The target is TusB, a sulfurtransferase complex subunit from Archaea.

Target sequence: MSTLFVIGRPLETETVLATMEGLVAKGEEVHVIFVQGGVVNAADEKLMRRMSFASSLSCLDADAEVIDGVKRVDYLGWVRLIEECEKMVSWT

Starting nanobody, numbered sequentially along the chain: EVQLAESGGGLVEPGGSLRLSCAASGRTSSIYYMGWGRQAPGKQRELVATIMGEVLTVYVDSVKGRFTISRDNAKNTVYLQMNSLKPEDTAVYYCNAYDEVEEGIYERSWGQGTQVTVSS

The two are predicted to dock like this:
Amino acid sequence: MSTLFVIGRPLETETVLATMEGLVAKGEEVHVIFVQGGVVNAADEKLMRRMSFASSLSCLDADAEVIDGVKRVDYLGWVRLIEECEKMVSWT
Amino acid sequence: EVQLAESGGGLVEPGGSLRLSCAASGRTSSIYYMGWGRQAPGKQRELVATIMGEVLTVYVDSVKGRFTISRDNAKNTVYLQMNSLKPEDTAVYYCNAYDEVEEGIYERSWGQGTQVTVSS
Repeated sequence: MSTLFVIGRPLETETVLATMEGLVAKGEEVHVIFVQGGVVNAADEKLMRRMSFASSLSCLDADAEVIDGVKRVDYLGWVRLIEECEKMVSWT
Repeated sequence: EVQLAESGGGLVEPGGSLRLSCAASGRTSSIYYMGWGRQAPGKQRELVATIMGEVLTVYVDSVKGRFTISRDNAKNTVYLQMNSLKPEDTAVYYCNAYDEVEEGIYERSWGQGTQVTVSS
């Protein structure tokens, strides 16, 4: 089972992170893409280290400053992530 | 739950055209994402084209300028117009869609596939 989390706002609570970790603990893959207002998360070094459990971390913004380990993607990259996953969760 | 049915496949000569259809039925009120993939014999399934919402379309490079994806919301149907077909386009073409099953949670459904064969 693979789930894509689409994060459109700053991550300020543990709730969604705990959900992601719960899926990983069950042996599922978690992929994360930051979009819109959520792109700020990709520049937060502490948060990105906190999210190292994810199979991938991506940012939908070609010009964003991102921490090492976060991949900048365009719309084709987003669609490829969508196609790789079986489930999608929107946090916007 | 959404069910998807592809149609429009067939045998065509190189340079020819086909139009694939994918009709969605069941609980279709919140289909966000519809798209086409294809799988050639001995290869992995690959992305072909996607439409998100009404207007955001994405194509892989190998089909750009030749294929056009479109959507008729009144019929809950997505189309793939395939022009200038080449032998390397030969594959089973699969429709897929994401449907909102709970607030903010989407699950993917696949169709059964329709065969496209491009050969002399």

Every structure and binding outcome here is predicted rather than measured.

## Trial 1: Positions 58 and 98

Q: What happens when the nanobody's Val58 goes to Tyr in CDR2 and Tyr98 to Val in CDR3?

A: The pair scores below the starting design, which remains the baseline. Tyr98 hydrogen-bonds to the backbone of the target's Ile82 and Cys85, where a helix ends. Valine's short, nonpolar side chain cannot, a likely cost. Tyr58 also trades contact with target Val79 for Tyr75.

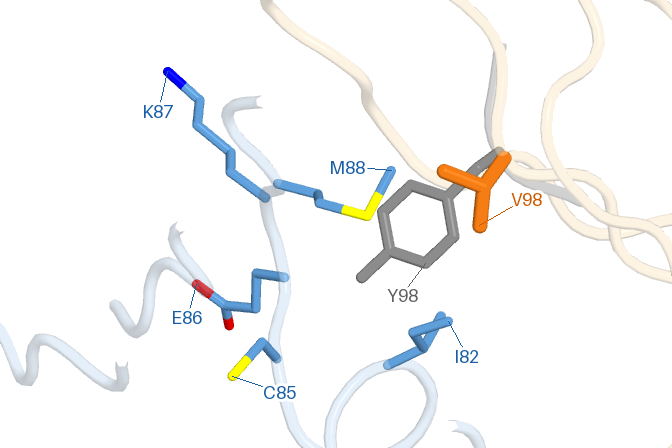
Tyr98 to Val, with the old side chain gray, the new one orange, and target residues including Ile82, Cys85 and Met88 blue. Throughout, dashed lines are the polar contacts of just the one model drawn; only those that persist from model to model count as bonds in the text.

## Trial 2: Positions 104 and 106

Q: How does CDR3 take Gly104 to Tyr and Tyr106 to Pro?

A: The calculation strongly disfavors them. In the baseline, these residues form backbone hydrogen bonds with the target's Ser90 and Met88, respectively, while the variant cannot be placed reliably. Proline lacks a backbone NH and may break this strand pairing, though replacing flexible glycine could also hurt.

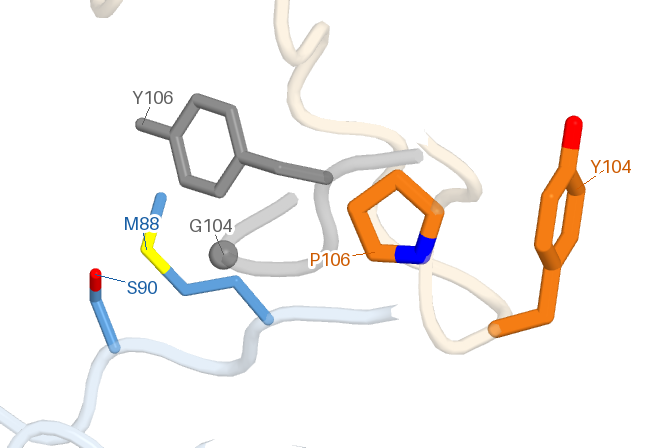
Tyr106 to Pro and Gly104 to Tyr beside target Met88 and Ser90.

## Trial 3: Positions 33 and 106

Q: What about Tyr33 to His in CDR1, with Tyr106 to Gln?

A: Binding is predicted to weaken sharply, and no dependable complex emerges. The baseline's Tyr33 hydrogen-bonds to target Glu83, and Tyr106 rests against target Met88. Glutamine can still make backbone bonds, but its polar side chain may be a poor partner for methionine.

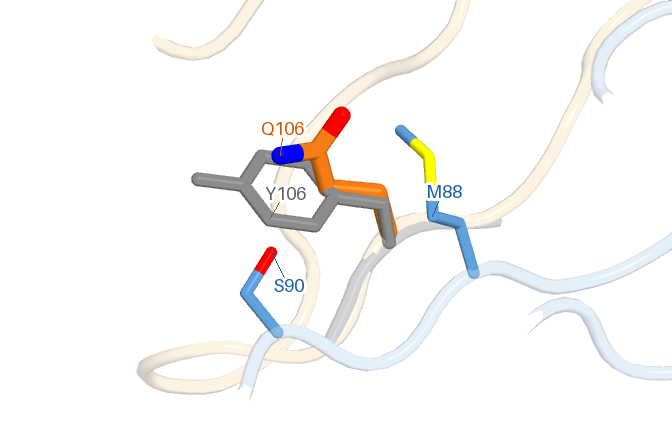
Tyr106 to Gln near target Met88 and Ser90.

## Trial 4: Positions 33 and 98

Q: How do Tyr33 to Trp and Tyr98 to Leu fare?

A: They score below the baseline. Both new side chains contact the target's Ile82, but the tyrosines' hydrogen bonds are gone, as is the salt bridge from binder Arg108 to target Glu83. Hydrophobic contact seemingly does not repay those polar losses.

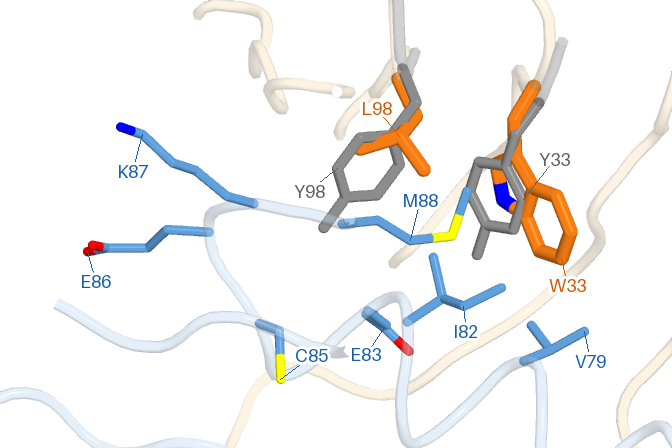
Tyr98 to Leu and Tyr33 to Trp around target Val79, Ile82, Glu83 and Met88.

## Trial 5: Positions 50 and 56

Q: What follows from Thr50 to Leu and Leu56 to Asp in CDR2?

A: The design scores far below the baseline, with its placement uncertain. Thr50 and Leu56 originally lie against the target helix at Val79 and Tyr75, respectively. Leucine might crowd the first site, or aspartate might sit poorly beside an aromatic ring.

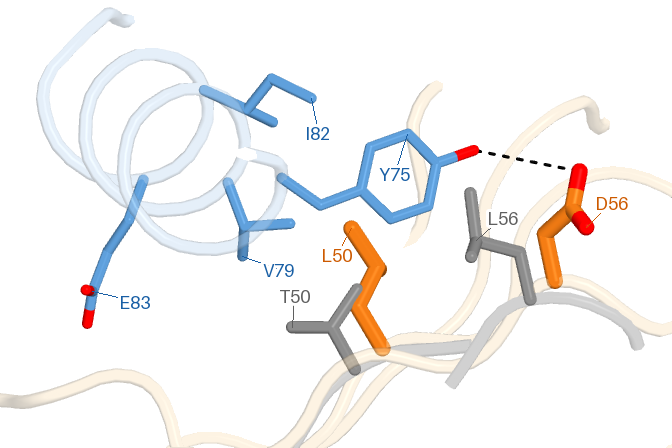
Thr50 to Leu and Leu56 to Asp with target Tyr75, Val79, Ile82 and Glu83.

## Trial 6: Positions 105 and 107

Q: What do Ile105 to Leu and Glu107 to Leu do in CDR3?

A: They score level with the baseline and are not kept. Leu105 gives up isoleucine's contact with target Lys87, while Leu107 settles against that lysine, which glutamate only grazes. The shifts may cancel, or neither may matter much.

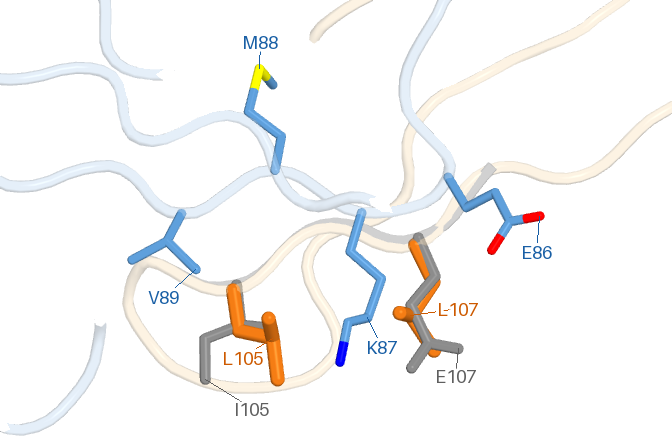
Ile105 to Leu and Glu107 to Leu along target Glu86 through Val89.

## Trial 7: Positions 104 and 108

Q: And Gly104 to Ser with Arg108 to Tyr, also in CDR3?

A: This pair is heavily disfavored and yields no trustworthy arrangement. The baseline's Arg108 forms a salt bridge with target Glu83 and hydrogen-bonds to the nearby backbone. Tyrosine removes that charge, but serine could also disturb position 104's pairing with target Ser90.

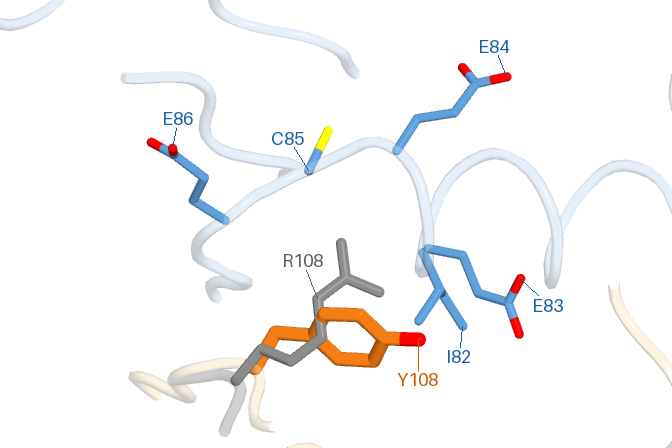
Arg108 to Tyr beside target Ile82 through Glu86.

## Trial 8: Positions 33 and 106

Q: What if Tyr33 to Trp comes with Tyr106 to Arg?

A: Predicted binding weakens greatly, leaving no reliable contacts to inspect. Trp33 is compatible with a defined complex in trial 4, so suspicion falls on position 106, where a charged chain replaces the ring covering target Met88.

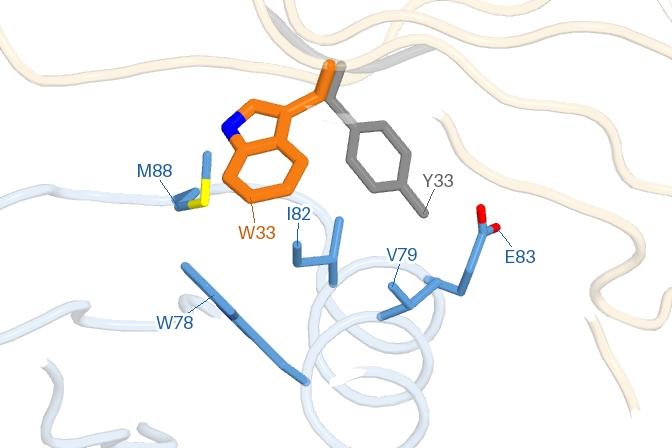
Tyr33 to Trp near target Trp78, Val79, Ile82 and Glu83.

## Trial 9: Positions 33 and 98

Q: How do Tyr33 to Thr and Tyr98 to Arg fare?

A: The calculation favors them, and both enter the baseline. Arg98 keeps the hydrogen bonds to the backbone of target Ile82 and Cys85 and also reaches that of Glu86. Arginine plausibly suits the exposed carbonyls at a helix's C-terminal end.

The smaller Thr33 loses the bond to target Glu83 and only brushes Ile82, but it may make room for binder Tyr32, which now meets target Trp78 and Ile82. The gain comes even though binder Arg108 loses its salt bridge, and neither substitution can take sole credit.

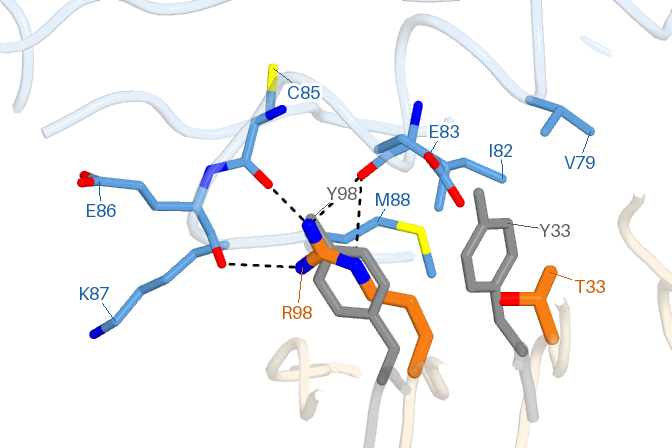
Tyr98 to Arg and Tyr33 to Thr around target Ile82, Glu83, Cys85 and Glu86.

## Trial 10: Positions 106 and 108

Q: What comes of Tyr106 to Phe and Arg108 to Phe?

A: Predicted binding is about unchanged, so the baseline stays. Phe106 preserves both the backbone bond and the packing with target Met88, suggesting that tyrosine's hydroxyl is dispensable. Phe108 exchanges arginine's hydrogen bonds for contact with target Glu83, so a charge here appears optional in this design.

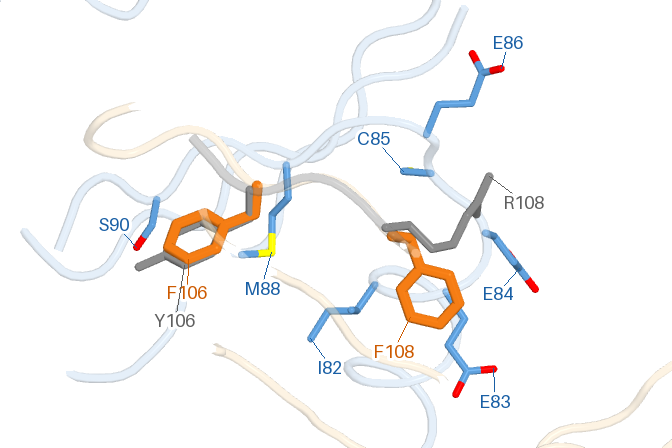
Tyr106 to Phe and Arg108 to Phe near target Glu83, Cys85 and Met88.

## Trial 11: Positions 32 and 106

Q: What about Tyr32 to Pro in CDR1, with Tyr106 to Leu?

A: They score far below the baseline, and the complex is unresolved. Both tyrosines normally touch target Met88, with Tyr32 also reaching Trp78 and Ile82. Removing both rings probably uncovers this hydrophobic patch, and proline may reshape CDR1.

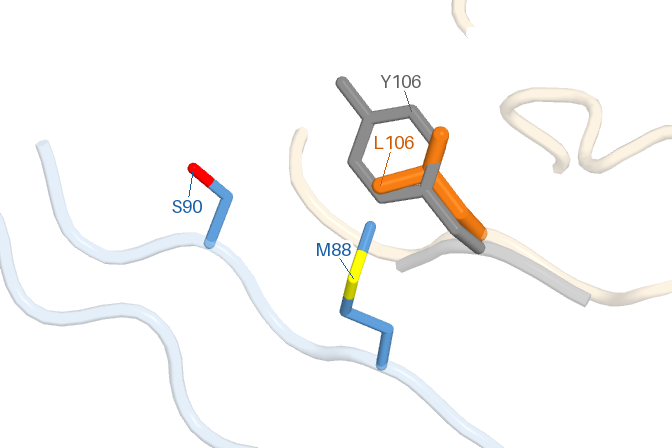
Tyr106 to Leu beside target Met88 and Ser90.

## Trial 12: Positions 106 and 108

Q: How does the design respond to Tyr106 to Gln and Arg108 to Asn?

A: It is strongly disfavored, with no credible binding geometry. Phenylalanines are tolerated at these same positions, so the polar amides may lack the broad surface needed against the target's Met88 and Glu83.

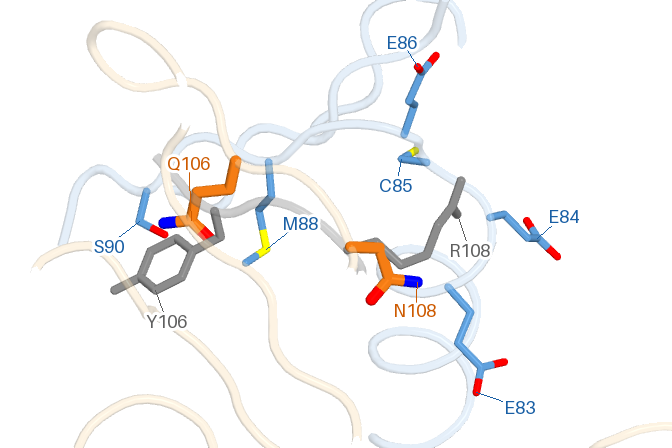
Tyr106 to Gln and Arg108 to Asn with target Glu83, Cys85 and Met88.

## Trial 13: Positions 32 and 52

Q: What happens with Tyr32 to Leu and, in CDR2, Met52 to Tyr?

A: Binding is predicted to weaken greatly. Leu32 retains target Met88 but loses Trp78 and Ile82. Tyr52 keeps methionine's contacts with target Trp78 and Val79 and adds Ile82. Elsewhere, binder Asn96 loses its hydrogen bond to target Glu83, and binder Lys64 approaches the like-charged target Arg80, hinting at an unfavorable shift of the whole interface.

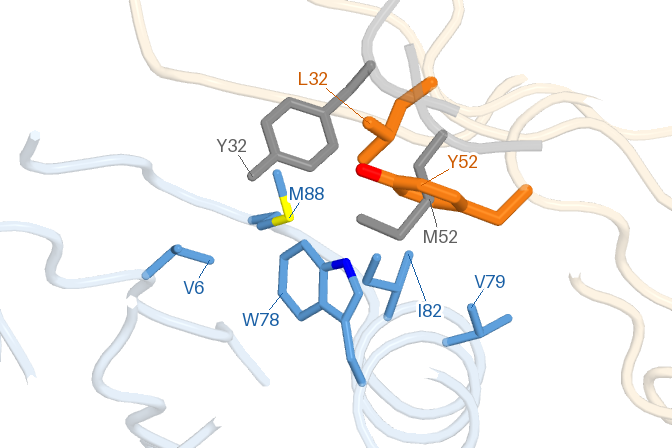
Tyr32 to Leu and Met52 to Tyr among target Trp78, Val79, Ile82 and Met88.

## Trial 14: Positions 33 and 108

Q: And Thr33 to Val with Arg108 to Asn?

A: The pair scores far below the baseline and cannot be positioned with confidence. Valine is close in size to Thr33, which hardly meets the target. Asparagine is the likelier problem, perhaps too short to reach the backbone of target Glu83 and Cys85, though it is never tested alone.

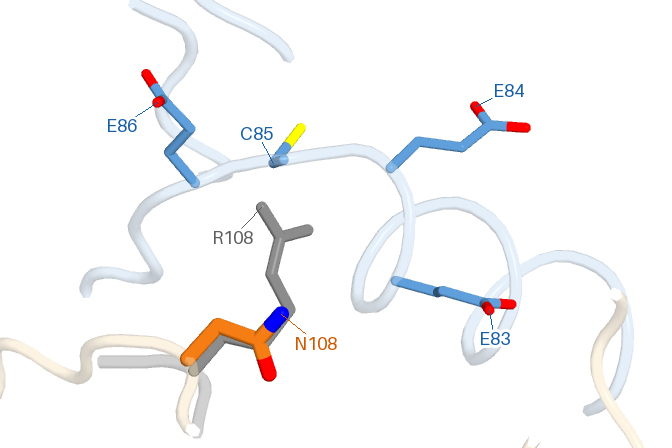
Arg108 to Asn beside target Glu83 through Glu86.

## Trial 15: Positions 56 and 99

Q: What do Leu56 to Arg in CDR2 and Asp99 to Gly in CDR3 do?

A: They are predicted to strengthen binding, and both carry forward into the baseline. Arg56 lies against target Tyr75, as leucine does, and adds a hydrogen bond to it. A long chain with a polar tip can serve both roles. Position 99 has no lasting target contact before or after, but it could contribute through charge or loop flexibility.

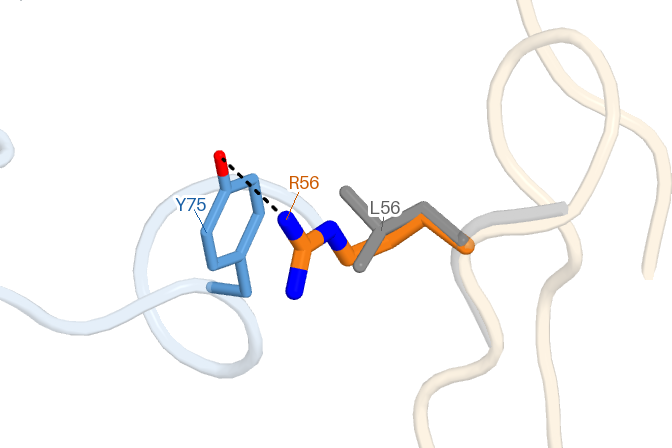
Leu56 to Arg next to target Tyr75.

## Trial 16: Positions 32 and 59

Q: How do Tyr32 to Trp and, in CDR2, Tyr59 to Leu fare?

A: The calculation disfavors them. Trp32 reaches the same target residues as tyrosine, while Leu59 loses a glancing contact with target Leu76. Binder Thr50 loses a hydrogen bond to target Glu83, and binder Met52 leaves target Val79. The larger ring may nudge CDR2 away, or the change at 59 may be responsible.

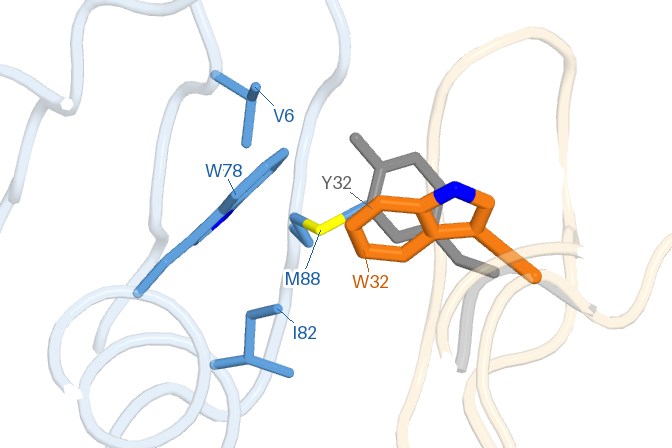
Tyr32 to Trp among target Val6, Trp78, Ile82 and Met88.

## Trial 17: Positions 29 and 53

Q: What follows from Ser29 to Asp in CDR1 and Gly53 to Leu in CDR2?

A: The design scores on a par with the baseline and is set aside. Neither position consistently touches the target in either version, which probably explains why the added charge and bulk matter little.

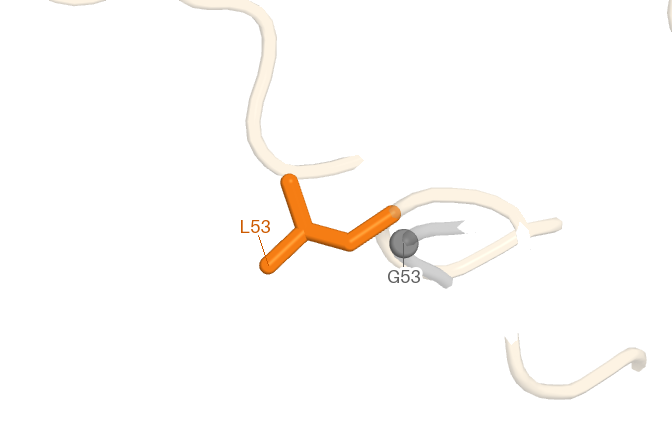
Gly53 to Leu, with no target residue near enough to draw.

## Trial 18: Positions 50 and 105

Q: What about Thr50 to Asn with Ile105 to Leu?

A: Binding is predicted to weaken. Asn50 stays against target Val79 but loses threonine's hydrogen bond to Glu83, and binder Arg108 releases the backbone of target Cys85. Leu105 only skims the target and is tolerated in trial 6, making position 50 the likelier cause.

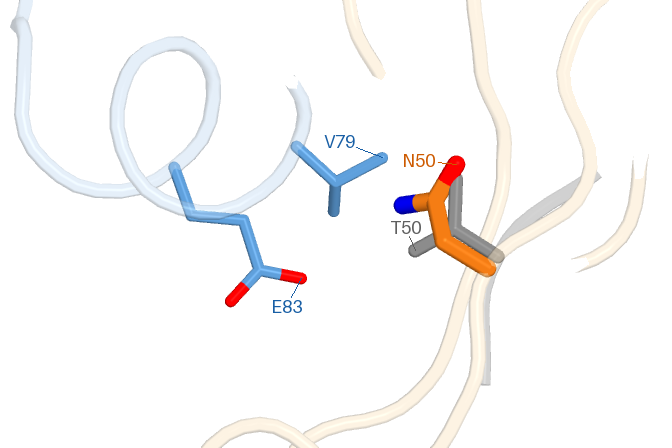
Thr50 to Asn beside target Val79 and Glu83.

## Trial 19: Positions 32 and 103

Q: What comes of Tyr32 to Phe and, in CDR3, Glu103 to Pro?

A: The calculation shows no clear preference, and the baseline stands. Phe32 keeps the contacts with target Trp78, Ile82 and Met88, suggesting that the ring matters more than the hydroxyl. Position 103 stays off the interface. Binder Thr50 loses its bond to target Glu83 here too, so that loss alone probably does not explain trials 16 and 18.

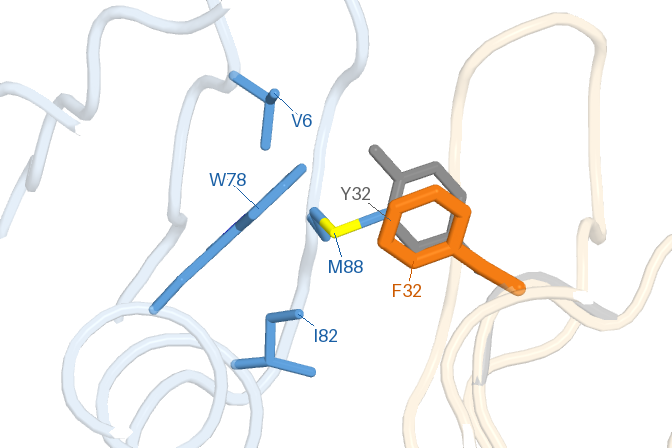
Tyr32 to Phe among target Val6, Trp78, Ile82 and Met88.

## What the predictions favor

The best design comes from trial 15 and carries Tyr33 to Thr, Leu56 to Arg, Tyr98 to Arg and Asp99 to Gly. It scores far above the start, with moderate confidence in its predicted interface.

Final sequence: EVQLAESGGGLVEPGGSLRLSCAASGRTSSIYTMGWGRQAPGKQRELVATIMGEVRTVYVDSVKGRFTISRDNAKNTVYLQMNSLKPEDTAVYYCNARGEVEEGIYERSWGQGTQVTVSS

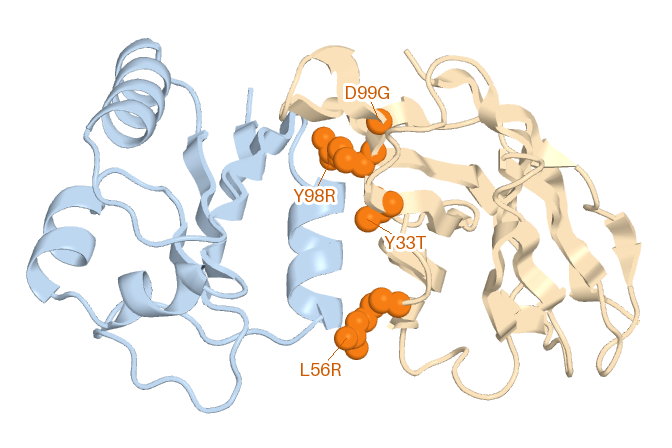
The final complex, with the target pale blue, the binder pale orange and side chains that differ from the start as orange spheres.

On the hydrophobic patch formed by the target's Trp78, Ile82 and Met88, the predictions favor Tyr or Phe at binder positions 32 and 106. They also favor keeping Gly104, whose backbone joins that of residue 106 in pairing with the target strand.

At the end of the target helix, the preference is for Arg98 donating hydrogen bonds to the backbone, together with a small Thr33. Arg108 bonds there too, although Phe is tolerated. Along the helix, the favored binder keeps Thr50, Met52 and Val58 against target Val79, and sets Arg56, introduced with Gly99, against target Tyr75.

Substitutions always come in pairs here, so individual preferences remain inferences. With that caution, the predictions argue against nonaromatic residues at 32 and 106, Val or Leu at 98, Asn at 108, and larger side chains at 50.